User: What is the target, and where does the starting design, a 79-residue minibinder, sit on it?

Target sequence: MTTTLTSRERAAAQAYIRLMETARAVLTDPALAPMAVVHLSSPMAEADEALRRAGLSGNEARLLRLVSALRSPDGTVRP

Starting binder: SSPAAIRRAINRIKVKFLKKLARFFLRSAKTLAKDDGKTMKLTKKLEKQVNEAEPTDKGVIRLIQIILQLISIITSFLN

Structure prediction before any mutation:
């Protein structure tokens, strides 16, 4: 067992975080929200694909632990 | 087809996408909630509201914002 996430798991968690952040930004902005499909379709597809590639599509518990770890209080993504 | 019919079709596509996005995040929230009865009750209420949401983007957008806030709060305490 490794003490670090795999490359695919990191990419999936990063894509999930990016989707959350983008969705929050788009949906709270009245200039962007009317075109939410345009703004969010690609990030959602990226997150969905990345989760599948990492084997996390059926393992939300591990996904969310990785998300929590990558969103550390200093806001940086760990190597 | 009329301009109004086109607008309605675009809105139906938007609402369908937004409900898909809401359900995507709800799966994560349900996993996080499994050990907290109050959180699970809120998550089930949100799921019902997404399934029964009016065919307007405004209603579904508000639900997504609430779901994202719930996930953000819970993941800040996960580790």
């Amino acid at each position: 067992m490794t003490t670090t996430l795999t490359s695919r798991e990191r990419a999936a968690a990063q894509a999930y975080i990016r989707l959350m952040e983008t969705a929050r930004a788009v949906l709270t902005d009245p200039a962007l929200a009317p075109m939410a499909v345009v703004h969010l379709s690609s990030p959602m597809a990226e997150a969905d694909e990345a989760l599948r590639r990492a084997g996390l599509s059926g393992n939300e518990a591990r996904l969310l632990r990785l998300v929590s770890a990558l969103r550390s209080p200093d806001g940086t993504v760990r190597p | 087809s009329s301009p109004a019919a086109i607008r309605r079709a675009i809105n139906r596509i938007k609402v369908k996408f937004l409900k898909k996005l809401a359900r995507f995040f709800l799966r994560s929230a349900k996993t996080l909630a499994k050990d907290d009865g109050k959180t699970m009750k809120l998550t089930k209420k949100l799921e019902k509201q997404v399934n029964e949401a009016e065919p307007t983007d405004k209603g579904v957008i508000r639900l997504i914002q609430i779901i994202l806030q719930l996930i953000s709060i819970i993941t800040s305490f996960l580790n």

Reply: The target is a MarR family transcriptional regulator from Streptomyces. The site is mostly helical, with a hydrophobic surface that includes Y16, L19, M20, L27, M44 and L64. Binder helix 1 lays F17, L21, F24 and F25 against it, and helix 3 runs alongside. All structures and outcomes here are computed, so each verdict on binding is a prediction from a modeled interface.

User: What happens with S28W, I61V and N79Q in the first step?

Reply: Predicted binding is far weaker, so the starting design remains the current lead. Binder S28, on helix 1, hydrogen-bonds to target Y16. Tryptophan gives up that bond and presses against target Y16, E60, L63 and L64. Binder V61 still meets target L27, but Q79 loses the hydrogen bond to target S68. Binder L68 and I71 also leave target M20, so the bulky ring may push helix 3 away, though its effect is not isolated.

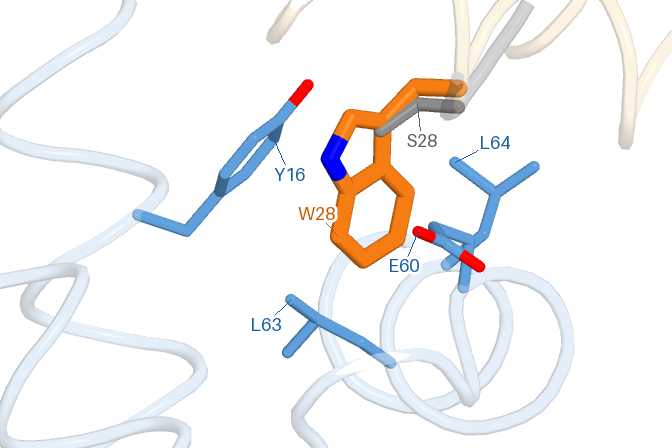
Binder S28W, with the old side chain gray, the new one orange, and target Y16, E60, L63 and L64 blue. These views use one predicted model apiece and draw its polar contacts as dashes; some don't hold up in repeat predictions, and the text doesn't count them.

User: How about F17S with K20Y?

Reply: The pair is predicted to impair binding and is dropped. On helix 1, binder F17 covers target V37, L40, S41 and M44, whereas serine reaches only V37. Binder Y20 keeps lysine's contact with target M44 and adds a hydrogen bond to D48, which probably cannot repay the lost hydrophobic burial.

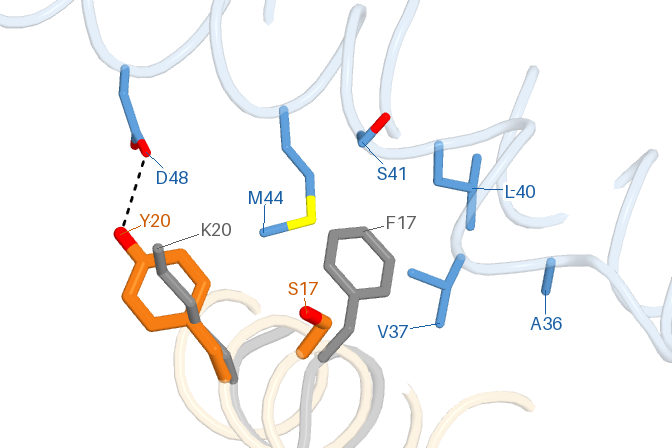
Binder F17S and K20Y beside target V37, L40, S41, M44 and D48.

User: What do K14M, F24K and Q65E do?

Reply: They are predicted to be strongly deleterious, and the binder can no longer be placed reliably. In the current lead, which stays, K14 and Q65 hydrogen-bond to the target backbone at P34 and L27, respectively, and F24 nestles among target Y16, L19, M44 and L51. Losing those donors and putting a charge on a hydrophobic patch could both contribute.

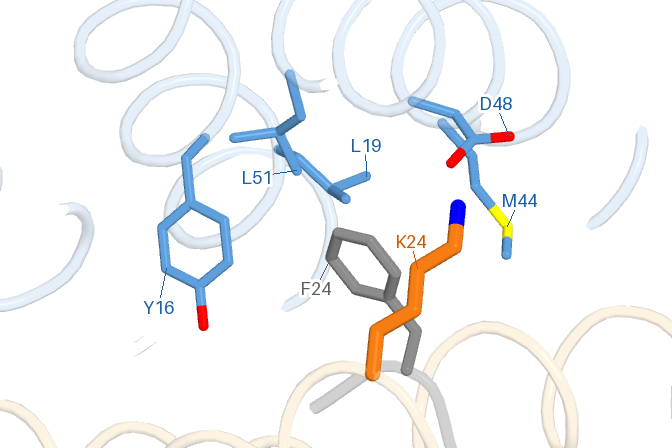
Binder F24K laid onto the current lead's pose, with target Y16, L19, M44, D48 and L51.

User: And L21E together with F24M?

Reply: Predicted binding is much weaker, with no dependable bound arrangement, so neither is kept. Binder L21 rests on target L19 and M44, where burying a glutamate would likely be costly. Methionine at binder position 24 stays hydrophobic but trades a flat ring for a flexible chain. Their effects cannot be separated.

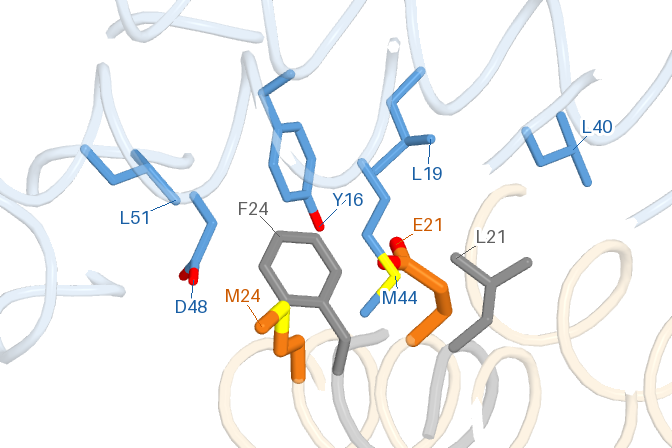
Binder L21E and F24M overlaid on the current lead's pose, near target Y16, L19, L40, M44 and L51.

User: What comes of K20R and I71L?

Reply: This step is predicted to improve binding, and it becomes the current lead. Binder R20 lies against target M44, as lysine does. On helix 3, L71 keeps target M20 and also reaches L64, while binder F25 picks up target A23. Snugger hydrophobic packing is a plausible reason, though neither substitution is tested alone.

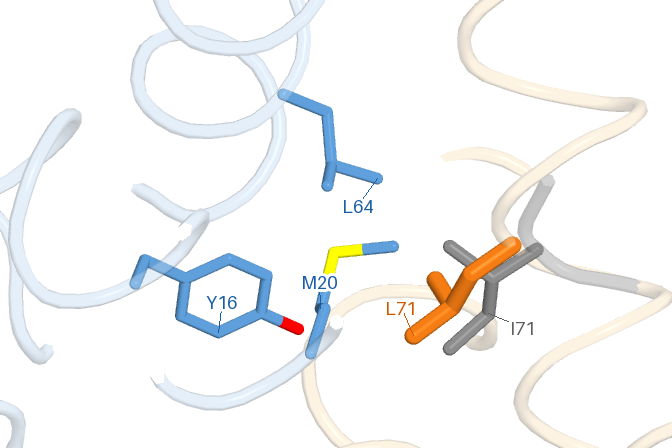
Binder I71L with target Y16, M20 and L64.

User: How do I10K, K30F and S72P compare with that?

Reply: They are predicted to be neutral and are not carried forward. Binder positions 10 and 30 have no lasting contact with the target before or after, and proline removes only S72's glancing touch on target R71. Proline usually strains a helix, but the combination shows no net cost.

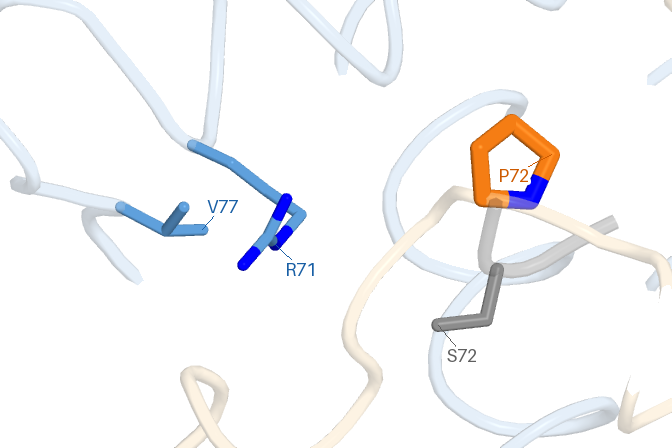
Binder S72P near target R71 and V77.

User: What about F25L and I61V?

Reply: Predicted binding is weaker, so the current lead stands. Binder F25 spans target Y16, L19, M20 and A23, while the smaller leucine touches only Y16. Binder position 61 meets target L27 either way. The contacts point to the missing ring, although I61V also appears in the first step and may share the blame.

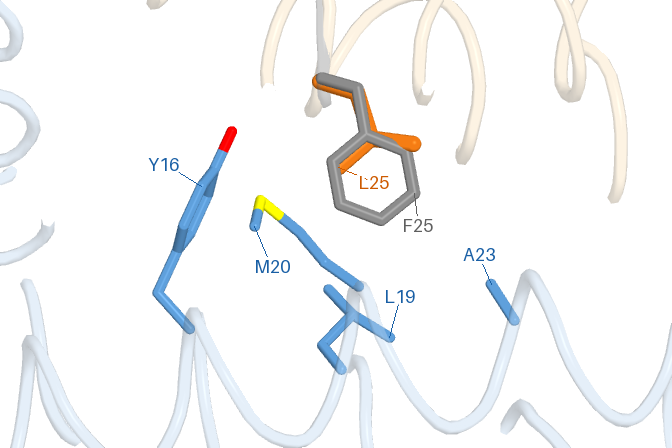
Binder F25L facing target Y16, L19, M20 and A23.

User: Suppose the substitutions are L18K and T31Y.

Reply: Together they are predicted to be deleterious and are set aside. Binder position 18 only grazes the target with either side chain. Binder T31 sits against target E60 and A61 and hydrogen-bonds to E60, but tyrosine retains only the packing against E60. Neighboring binder L32 also loses target A61, suggesting that a small residue fits this end of helix 1 better.

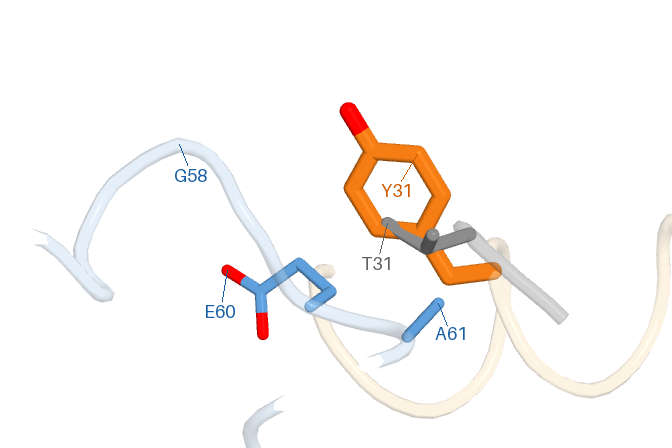
Binder T31Y beside target G58, E60 and A61.

User: What is the effect of F24A and L32A?

Reply: They are predicted to impair binding severely, leaving no trustworthy model of the complex, and are discarded. In the current lead, F24 contacts target Y16, L19, M44, A47, D48 and L51, and binder L32 contacts target A61 and L64. Alanines are probably too short to cover either patch.

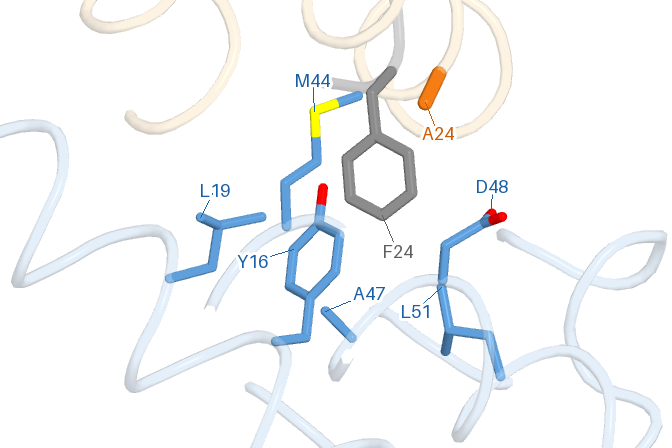
Binder F24A placed on the current lead's pose, among target Y16, L19, M44, A47, D48 and L51.

User: How does a step with S1N, Q49E and L71I fare?

Reply: Predicted binding is far stronger, making this the current lead, with R20 retained. The binder shifts on the target, and the restored I71 meets target M20, A23 and R24 in place of leucine's M20 and L64. Binder R20 gains a salt bridge to target D48, and binder S28 gains hydrogen bonding to target E60. These polar links may favor the new placement. Yet binder positions 1 and 49 have no stable target contact before or after, and I71 is simply the starting residue, so the contacts do not explain the shift.

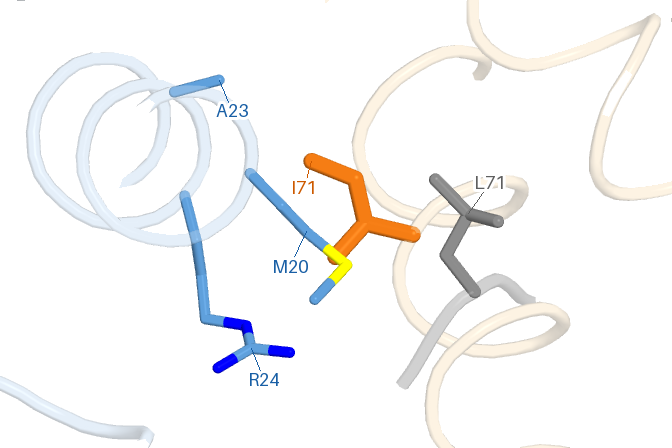
Binder L71I, with the old binder laid onto the new pose, beside target M20, A23 and R24.

User: From there, what do R20K and I71L do?

Reply: Predicted binding is essentially unchanged, so R20 and I71 stay. Lysine keeps target M44 but loses the salt bridge to D48, and leucine now meets the same target M20, A23 and R24 as isoleucine. Neither that bridge nor isoleucine itself seems essential to the preceding gain.

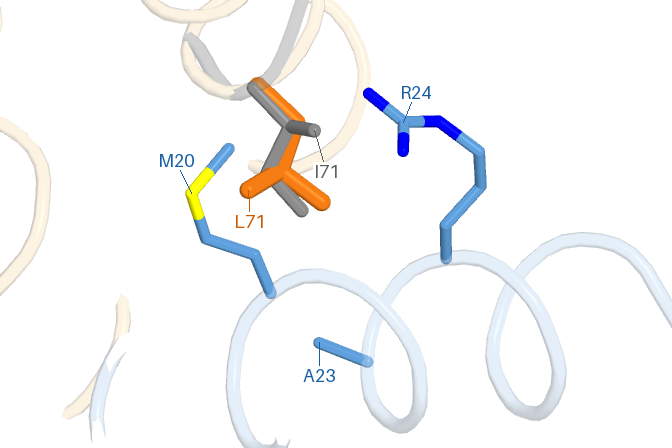
Binder I71L against target M20, A23 and R24.

User: What happens with F25W, T31M and I67W?

Reply: The set is predicted to be highly deleterious and is not adopted. Binder W25 keeps target Y16, L19 and M20, and binder W67, on helix 3, adds target L40 to L27. However, binder M31 loses target E60, and the hydrogen bonds from binder S28 to target E60 and binder K14 to target P34 disappear. The added bulk may keep helix 1 from seating closely.

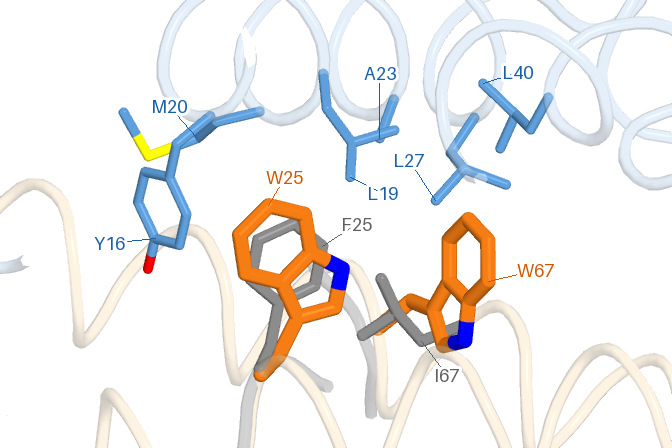
Binder F25W and I67W with target Y16, L19, M20, A23, L27 and L40.

User: And I10R with F24R?

Reply: This pair is predicted to be neutral, leaving the current lead in place. Binder position 10 remains outside the interface. Arginine at binder position 24 gives up target L19 and L51, but keeps Y16 and forms a salt bridge with E60. That pairing may offset the lost packing, so a ring is not indispensable in this pose.

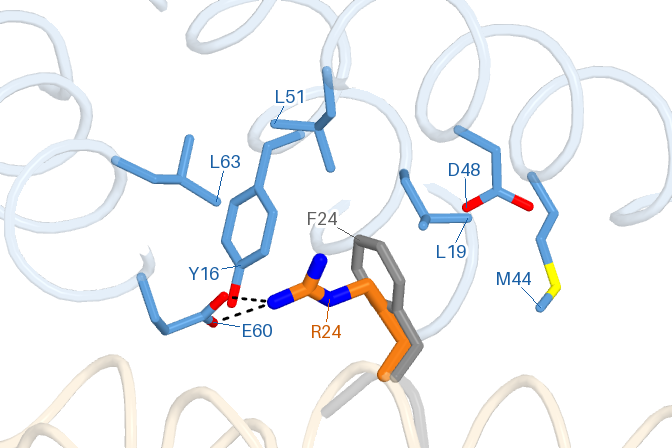
Binder F24R among target Y16, L19, M44, L51 and E60.

User: What about K14H, F24Y and L78I?

Reply: They are predicted to impair binding, so none is retained. Binder H14 touches target V37 but lacks lysine's hydrogen bond to the P34 backbone. Binder Y24 keeps the ring's contacts, adding target M44 and a hydrogen bond to D48. On helix 3, I78 loses target V67 while gaining a backbone hydrogen bond to S68. The losses may outweigh the gains, but no single cause is clear.

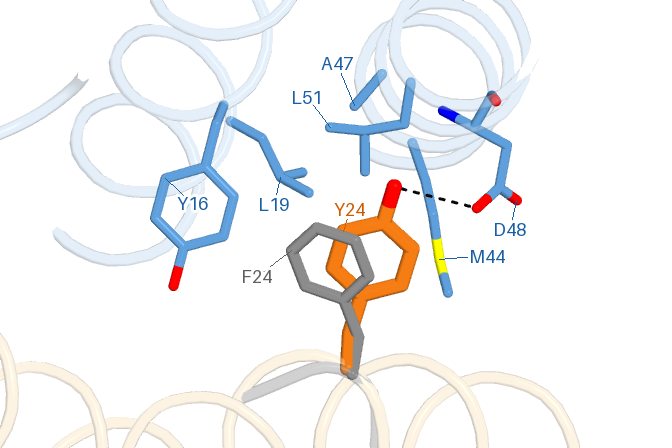
Binder F24Y with target Y16, L19, M44, D48 and L51.

User: How do K14L, R27N and L78E turn out?

Reply: Predicted binding is weaker, and the current lead holds. Binder L14 cannot donate a side-chain hydrogen bond to target P34, and the short, uncharged N27 loses arginine's salt bridge to target E60. Binder E78 abandons leucine's packing against target V67, S68 and R71. Any of these losses could matter.

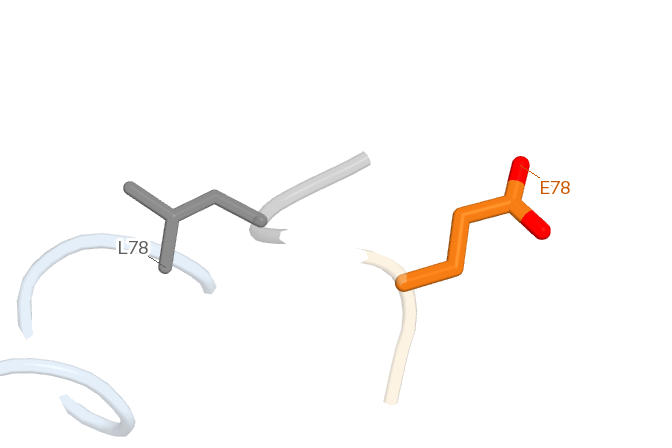
Binder L78E, with the old binder laid onto the new pose and no target residue close enough to draw.

User: What do A4K and E49Q do?

Reply: They are predicted to be neutral and are not kept. Binder positions 4, on helix 1, and 49, on helix 2, form no persistent target contact in either version. This suggests that the charge of E49 is not needed for the earlier gain.

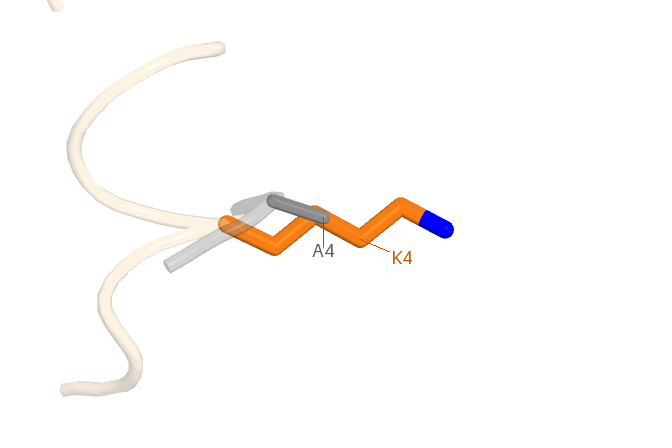
Binder A4K, with no target residue near enough to show.

User: Which design is best overall?

Reply: It is the one from the tenth step, which differs from the start by S1N, K20R and Q49E. Its interface is modeled with confidence, and its predicted binding is far stronger than the starting design's.

Final binder: NSPAAIRRAINRIKVKFLKRLARFFLRSAKTLAKDDGKTMKLTKKLEKEVNEAEPTDKGVIRLIQIILQLISIITSFLN

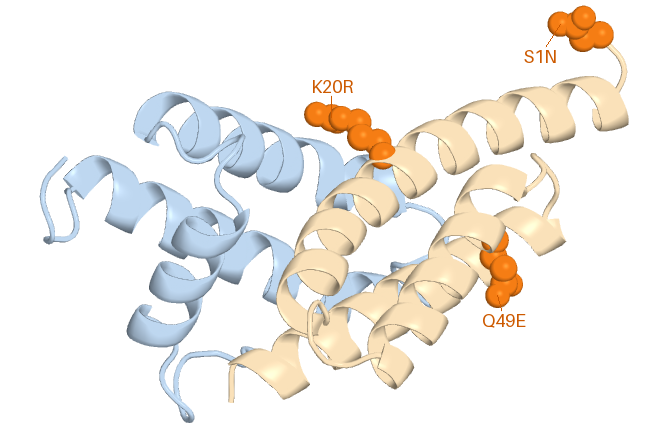
The whole final complex, with the target pale blue, the binder pale orange and side chains that differ from the start as orange spheres.

User: What does this target want from a binder?

Reply: The predictions favor a hydrophobic face on helix 1, with F17, L21, F24 and F25 covering target Y16, L19, M20, V37, L40, M44 and L51. Arginine appears tolerable at binder position 24 when it can reach target E60. On helix 3, they favor aliphatic I64, I67, L68 and either isoleucine or leucine at 71 along target M20 to T28, plus binder L78 against target V67.

Around that core, they favor binder K14 as a donor to the target backbone, and positive R27 with small, polar S28 and T31 near target E60. The salt bridge from binder R20 to target D48 looks optional.

Because the substitutions come in groups, the cautions are inferences. The predictions argue against shrinking the binder's phenylalanines, putting acidic residues at 21 or 78, and crowding 28 or 31 with large side chains.